Side-chain changes in a minibinder against NADH dehydrogenase [ubiquinone] 1 alpha subcomplex subunit 2

The binder covered a surface of NADH dehydrogenase [ubiquinone] 1 alpha subcomplex subunit 2 where a helical stretch runs beside a beta sheet, and where hydrophobic side chains lie among charged ones. It was an 81-residue minibinder that engaged this surface mainly through its second and third helices. All structures and effects on binding described here were computed, and none was measured.

Target sequence: MAAAAASRGVGAKLGLREIRIHLCQRSPGSQGVRDFIEKRYVELKKANPDLPILIRECSDVQPKLWARYAFGQETNVPLNNFSADQVTRALENVLSGKA

Starting binder sequence: GEEEHEAELMSPTLKRLLRKIAEEGKEDGMKEFYKQQIREIAENSLKDVVEEDPELSEEEIAEMKEIVERRVQEYQALIDQ

In silico complex, binder last:
């Protein structure tokens, strides 16, 4: 049997460099992100002191988690209508780099 | 004006976050870490506002830079109390 060629993923194993969280200031779809920021951001930042976790709050934007990696690679995770716990889990998955 | 720029740069959610960071910085022995976080968050807000409004003049951007610097110093000073 031929061995499948390993493909390169965009996972945390490539050196996560930055997380950026986009949200709308007022929309209900971003409420879980707003709750996450108020309740969980400091805790998460203390656990990851060397990783920038940046916040972009705009009018009329869809909430998204953007992860930037080495070599300019980026991924995103939509956060529409997520609860604060779901946002936390999404961030933890990115931060943990699960294989 | 200055009041409009302040509101764009410092939303209620952002102000609550910055206050919480300053309060954690008072209790934690890593004060420079929290001071840096305050500056990064506030300066990123300025960057986002400028990128969204290409019609801002250089004078308006300078005013917004001054607002950001003032607010950063205010929040950082809380850490040193």
């Amino acid at each position: 049997m031929a061995a499948a060629a390993a493909s390169r993923g965009v996972g945390a194993k490539l050196g996560l460099r930055e997380i950026r969280i986009h949200l709308c200031q007022r929309s209900p779809g971003s409420q879980g992100v707003r709750d996450f920021i108020e309740k969980r951001y400091v805790e998460l930042k203390k656990a990851n002191p060397d990783l920038p976790i940046l916040i972009r709050e705009c009018s009329d934007v869809q909430p998204k988690l953007w992860a930037r990696y080495a070599f300019g690679q980026e991924t995103n995770v939509p956060l529409n209508n997520f609860s604060a716990d779901q946002v936390t889990r999404a961030l933890e998955n990115v931060l943990s780099g699960k294989a | 004006g200055e009041e409009e720029h302040e509101a764009e740069l410092m939303s209620p959610t952002l102000k609550r976050l910055l206050r919480k960071i300053a309060e954690e910085g008072k209790e934690d022995g890593m004060k420079e870490f929290y001071k840096q976080q305050i500056r990064e968050i506030a300066e990123n807000s300025l960057k986002d506002v400028v990128e969204e409004d290409p019609e801002l003049s250089e004078e308006e951007i300078a005013e917004m830079k001054e607002i950001v610097e003032r607010r950063v110093q205010e929040y950082q000073a809380l850490i040193d109390q």

Each trial made one change to the parent, meaning the best design up to that point, and was compared with it.

Trial 1 made L17E in the binder's second helix, where the leucine had rested against target Ile37 and Tyr41. Predicted binding moved steeply downward, and the change was dropped. The variant could not be placed reliably on the target, probably because a charged carboxylate is costly to bury against a hydrophobic patch.

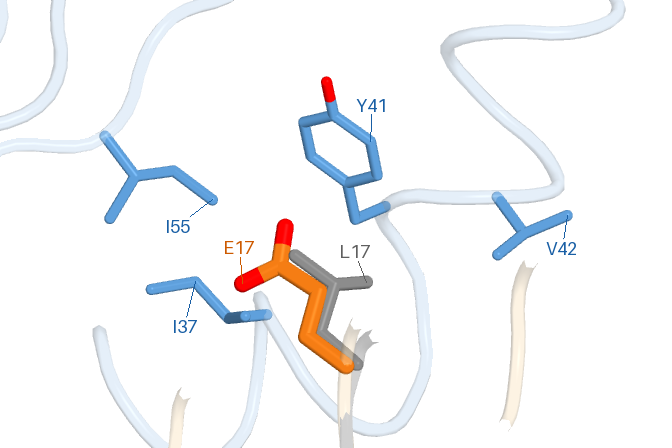
L17E laid onto the parent's pose, with the old side chain gray, the new one orange, and target Ile37, Tyr41, Val42 and Ile55 blue. In every panel, a dashed line is a polar contact in that particular model; a bond that most other predictions lack is treated as absent in the text.

Trial 2 made S11T in the loop before the second helix, where the serine had touched target Gln25 and hydrogen-bonded to Glu57. The prediction called this better, and the variant became the parent. Threonine kept the hydrogen bond and lay against Glu57 instead of Gln25. Its extra methyl group may have improved the fit while preserving the hydroxyl.

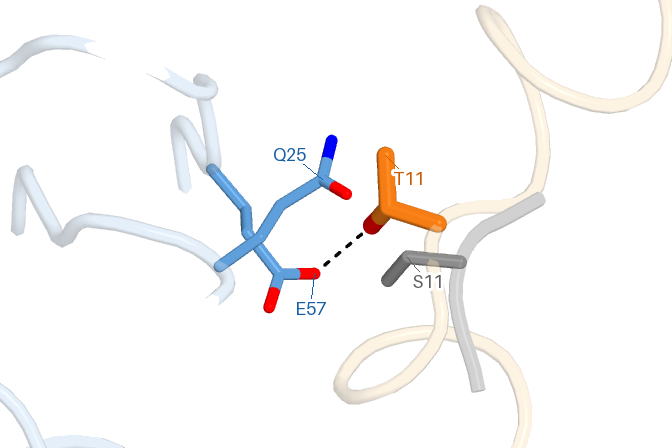
S11T with target Gln25 and Glu57.

Trial 3, T11Q, replaced that threonine and its hydroxyl bond to target Glu57. The variant was expected to match the parent as a binder, so Thr11 stayed. Glutamine hydrogen-bonded to target Gln25 and touched Glu57, while the backbone of binder Leu14 gained a bond to Glu57. One set of polar contacts apparently substituted for another.

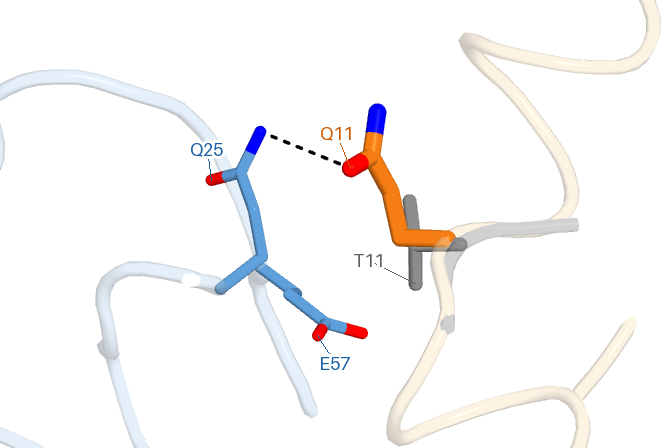
T11Q with target Gln25 and Glu57.

Trial 4 made F33W in the third helix, where the phenylalanine had lain against target Lys45 and Lys46. The computed outlook for binding was positive, and Trp33 was carried forward with Thr11. Tryptophan retained both lysines and also reached target Val42, and the backbone of binder Leu14 gained a hydrogen bond to target Glu57. The larger ring probably covered more of the nonpolar surface formed by the valine and the lysine stems.

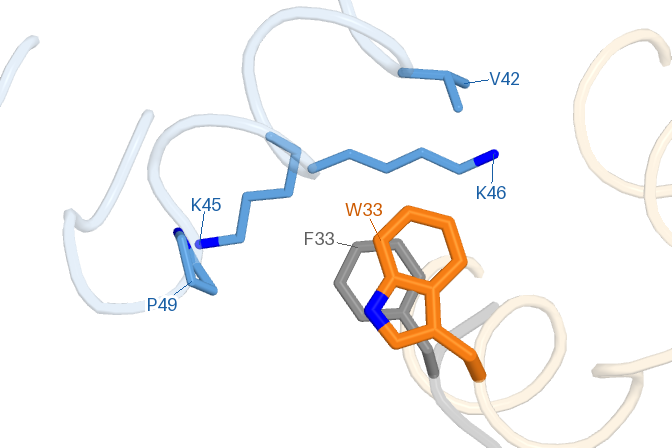
F33W with target Val42, Lys45, Lys46 and Pro49.

Trial 5, T11K, returned to the loop threonine bonded to target Glu57. Predicted binding moved in neither direction, and the parent was kept. Lysine touched target Gln25 and Glu57 and hydrogen-bonded to the Glu57 backbone. It formed no salt bridge with the glutamate, which may explain why the added charge brought no advantage.

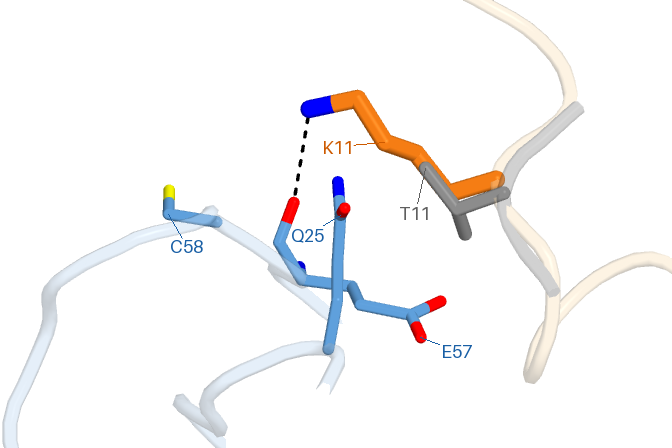
T11K with target Gln25, Glu57 and Cys58.

Trial 6 made D48N in the third helix, where the aspartate had only grazed target Ile55 and Arg56. The computed verdict was worse, and the change was not kept. Asparagine made fuller contact with Arg56, but binder Leu14 lost its backbone bond to target Glu57. The amide may have given up a loose attraction to nearby target arginines without supplying much nonpolar surface in return.

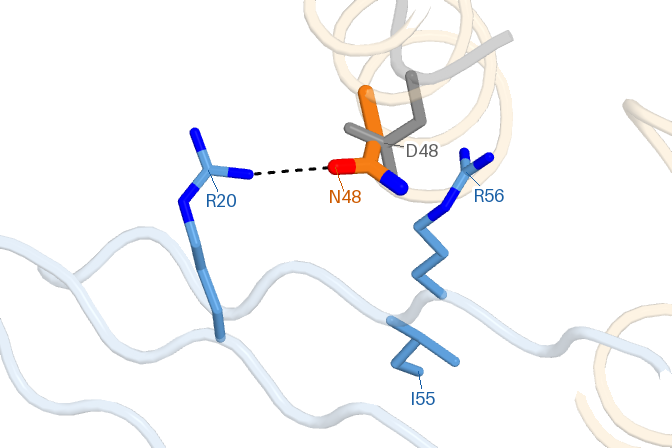
D48N with target Arg20, Ile55 and Arg56.

Trial 7, E24K, reversed the charge of a second-helix residue that had brushed target Val42. With this change the design was predicted to bind about as well as the parent, which stayed in place. Lysine lay more fully against Val42, but the position seemed too peripheral for the sign of its charge to matter.

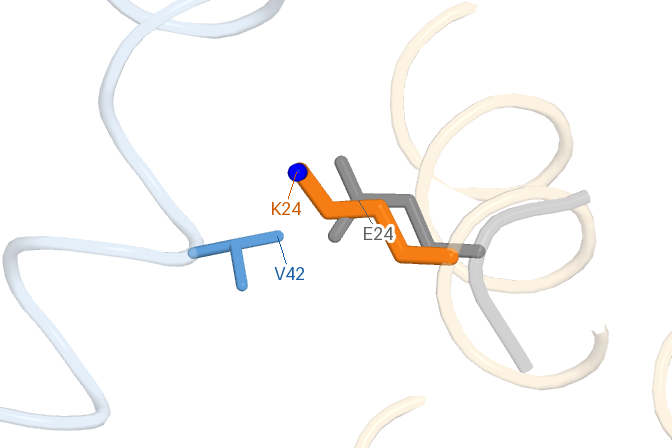
E24K with target Val42.

Trial 8 made Q37F in the third helix, where the parent's glutamine had lightly touched target Lys45. The modelled binding outlook was negative, and Gln37 remained. The ring met target Tyr41 and Lys45, but contacts shifted elsewhere. Binder Thr13 lost target Arg34 and exchanged its backbone bond to Glu57 for simple contact, and binder Leu14 lost target Ile55. Target Arg20 gained a salt bridge to binder Asp48 but also lay near the like-charged binder Lys47. The bulky ring may have nudged the binder out of its preferred seating.

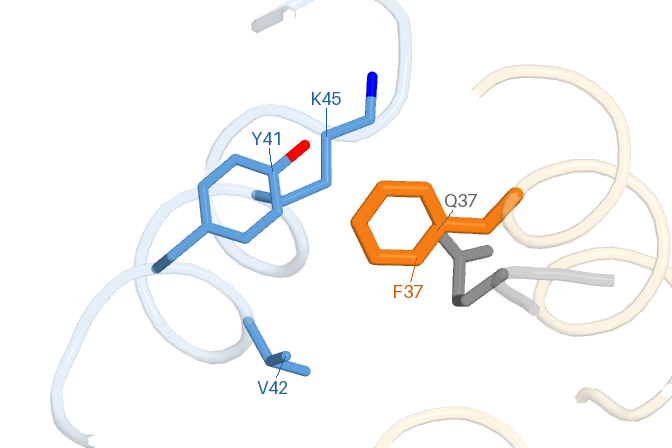
Q37F with target Tyr41, Val42 and Lys45.

Trial 9, N44M, replaced a third-helix asparagine that had rested on target Leu54. The predicted direction of binding was downward, and the parent was retained. Methionine reached target Pro52 as well as Leu54, while binder Leu14 lost contact with target Ile55. Accommodating the longer side chain possibly cost more elsewhere than it gained locally.

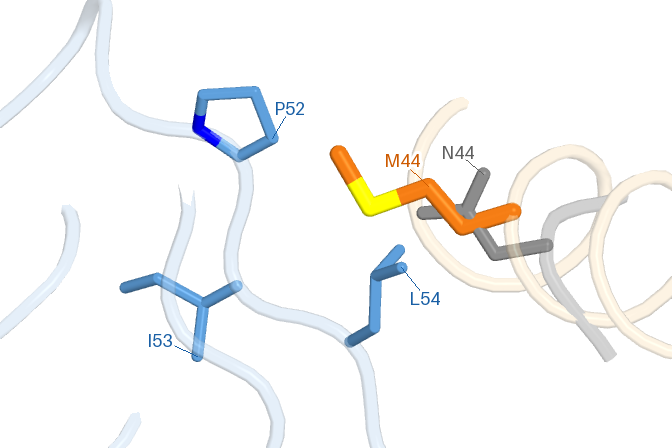
N44M with target Pro52, Ile53 and Leu54.

Trial 10 made Y34L in the third helix, where the tyrosine had hydrogen-bonded to target Lys46. The prediction called the variant worse, so Tyr34 stayed. Leucine made only glancing contact with target Val42 and Lys46. It is shorter and has no hydroxyl, so the missing hydrogen bond was a likely cause.

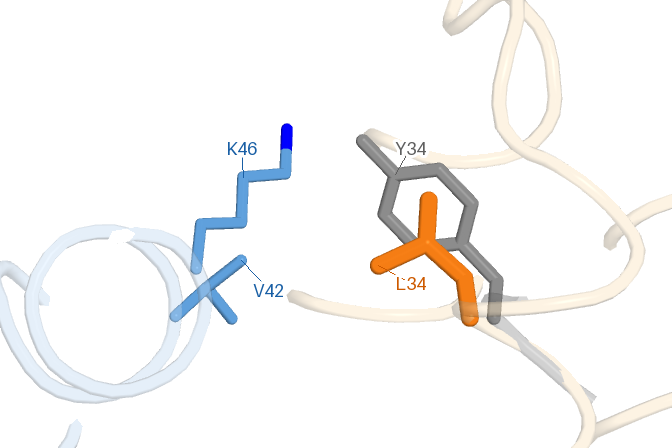
Y34L with target Val42 and Lys46.

Trial 11, Q37N, shortened the binder glutamine that had skimmed target Lys45. The parent was expected to remain the better binder and was kept. Asparagine made faint contacts with target Tyr41 and Lys45, which did not explain the decline. Together with Q37F, the result suggested that glutamine's length and flexibility, or its greater ease in a helix, suited the position.

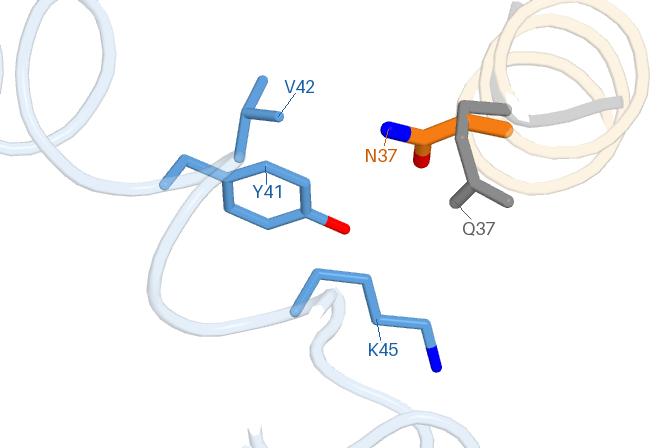
Q37N with target Tyr41, Val42 and Lys45.

Trial 12 made I21M in the second helix, where the isoleucine had sat against target Val42. The predicted binding outlook was neutral, and Ile21 was retained. Methionine touched target Tyr41 and Val42. Binder Asp48 gained a salt bridge to target Arg20 and contact with Arg56, while binder Arg16 lost its close packing with target Glu38. The site appeared to accept either hydrophobic side chain.

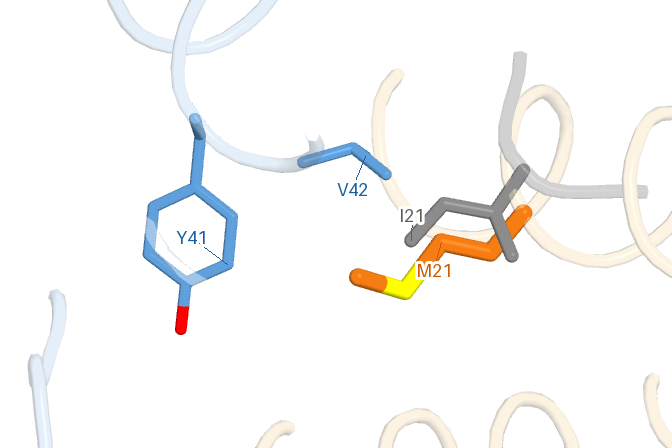
I21M with target Tyr41 and Val42.

Trial 13, Y34Q, put an amide in place of the binder tyrosine bonded to target Lys46. Computed binding went down, and the change was dropped. Glutamine found no lasting contact with the target. Binder Lys20 gained a hydrogen bond to the target Glu38 backbone, and binder Lys47 formed a salt bridge with target Glu18 and touched Leu54, evidently without compensating. As with Y34L, the side chain probably lacked tyrosine's reach.

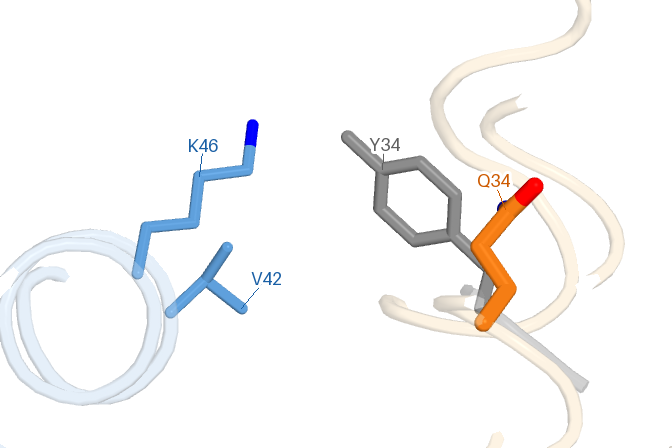
Y34Q with target Val42 and Lys46.

Trial 14 made R16K in the second helix, where the arginine had lain against target Glu38 in a salt bridge, close to the like-charged target Arg34. The computed call was no difference, and Arg16 stayed. Lysine only grazed Glu38. Loss of the salt bridge may have been offset by less repulsion from Arg34.

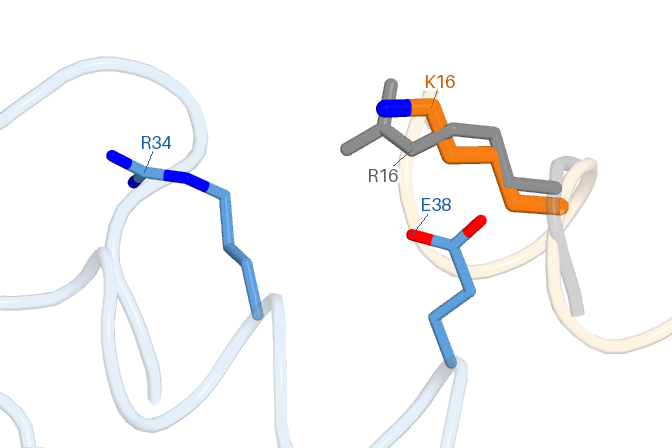
R16K with target Arg34 and Glu38.

Trial 15, I21P, again replaced the binder isoleucine that had contacted target Val42. The parent was predicted to be by far the better binder and was kept. No dependable arrangement of the complex emerged. Since methionine had been tolerated here, the likely cause was proline's backbone, which lacks an amide hydrogen and tends to break a helix.

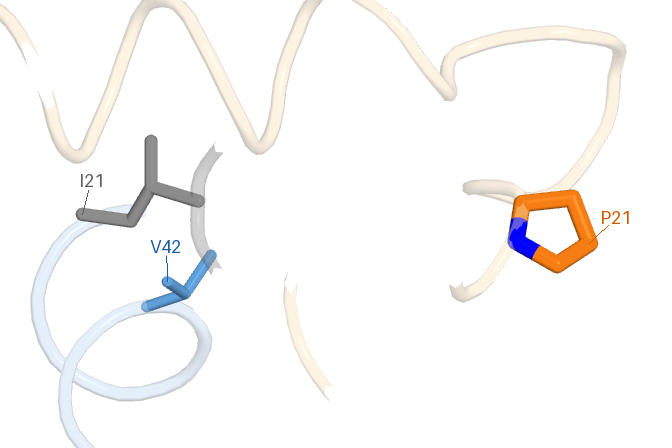
I21P laid onto the parent's pose, with target Val42.

Trial 16 made T13W near the start of the second helix. The threonine had touched target Arg34 and Ile37 and hydrogen-bonded to Glu57 through both backbone and side chain. The modelled binding outlook was strongly negative, and Thr13 remained. Tryptophan contacted target Leu23, Arg34, Ile37, Ile55 and Glu57 and hydrogen-bonded to Glu38, and binder Tyr34 reached target Val42. However, both of the position's bonds to Glu57 disappeared, binder Leu14 lost its Ile55 contact and its bond to Glu57, and binder Arg16 no longer lay against Glu38. The large ring probably wedged apart a closely fitted polar site.

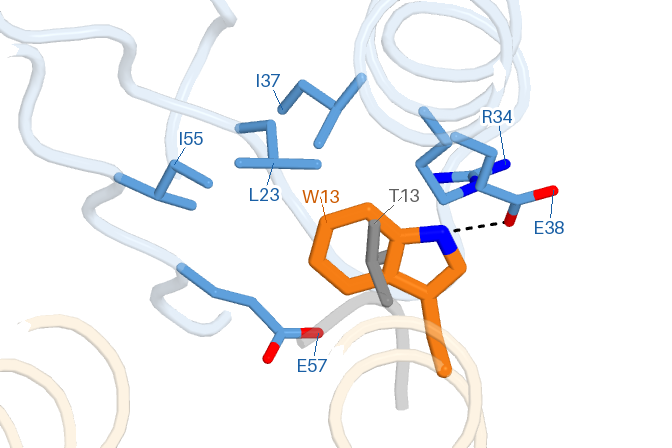
T13W with target Leu23, Arg34, Ile37, Glu38, Ile55 and Glu57.

Trial 17, D48M, replaced the third-helix aspartate that had made marginal contact with target Ile55 and Arg56. Predicted binding moved steeply upward, and the variant became the parent. Methionine lay across target Arg20, His22, Leu54, Ile55 and Arg56. Binder Glu8 gained a salt bridge to Arg56 and binder Lys20 a hydrogen bond to the target Glu38 backbone, although binder Lys47 came near the like-charged target Arg20. Because asparagine had fared worse, the gain probably came from a flexible nonpolar chain fitting against the sheet rather than from charge removal alone.

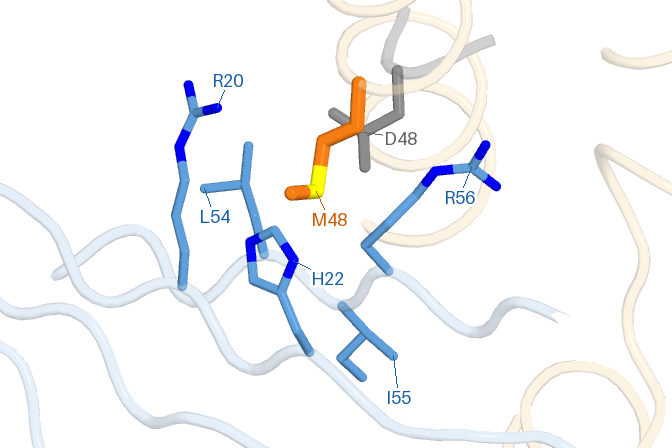
D48M with target Arg20, His22, Leu54, Ile55 and Arg56.

The best design overall combined S11T, F33W and D48M. It ranked far above the starting design in predicted binding, and its interface was modelled with confidence.

Final binder sequence: GEEEHEAELMTPTLKRLLRKIAEEGKEDGMKEWYKQQIREIAENSLKMVVEEDPELSEEEIAEMKEIVERRVQEYQALIDQ

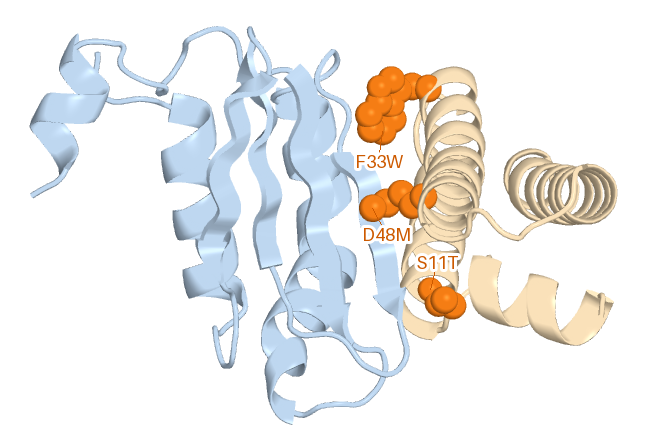
The whole final complex, with the target pale blue, the binder pale orange, and the side chains changed by S11T, F33W and D48M as orange spheres.

Taken together, the predictions favored a binder that laid nonpolar side chains on both the helical and sheet parts of the target. On the helical part, binder Leu17 met target Ile37 and Tyr41, supported by binder Ile41, which was not varied. Isoleucine or methionine at binder position 21 covered target Val42, and tryptophan at position 33 spanned Val42, Lys45 and Lys46. On the sheet, methionine at position 48 gave the largest predicted gain, even though the flanking target arginines might have suggested an acid.

The favored polar contacts centered on target Glu57, held by binder Thr11, Thr13 and the Leu14 backbone. Position 13 was best left as the small, hydroxyl-bearing threonine, whereas position 11 preferred threonine to serine but also accepted glutamine or lysine. The predictions also favored tyrosine at binder position 34 to reach target Lys46, glutamine at 37 and asparagine at 44, while positions 16 and 24 tolerated lysine. They disfavored an acid at position 17, proline at 21, and added bulk at 13, 37 or 44, where new local contacts came with the loss of established ones around target Ile55 or Glu57.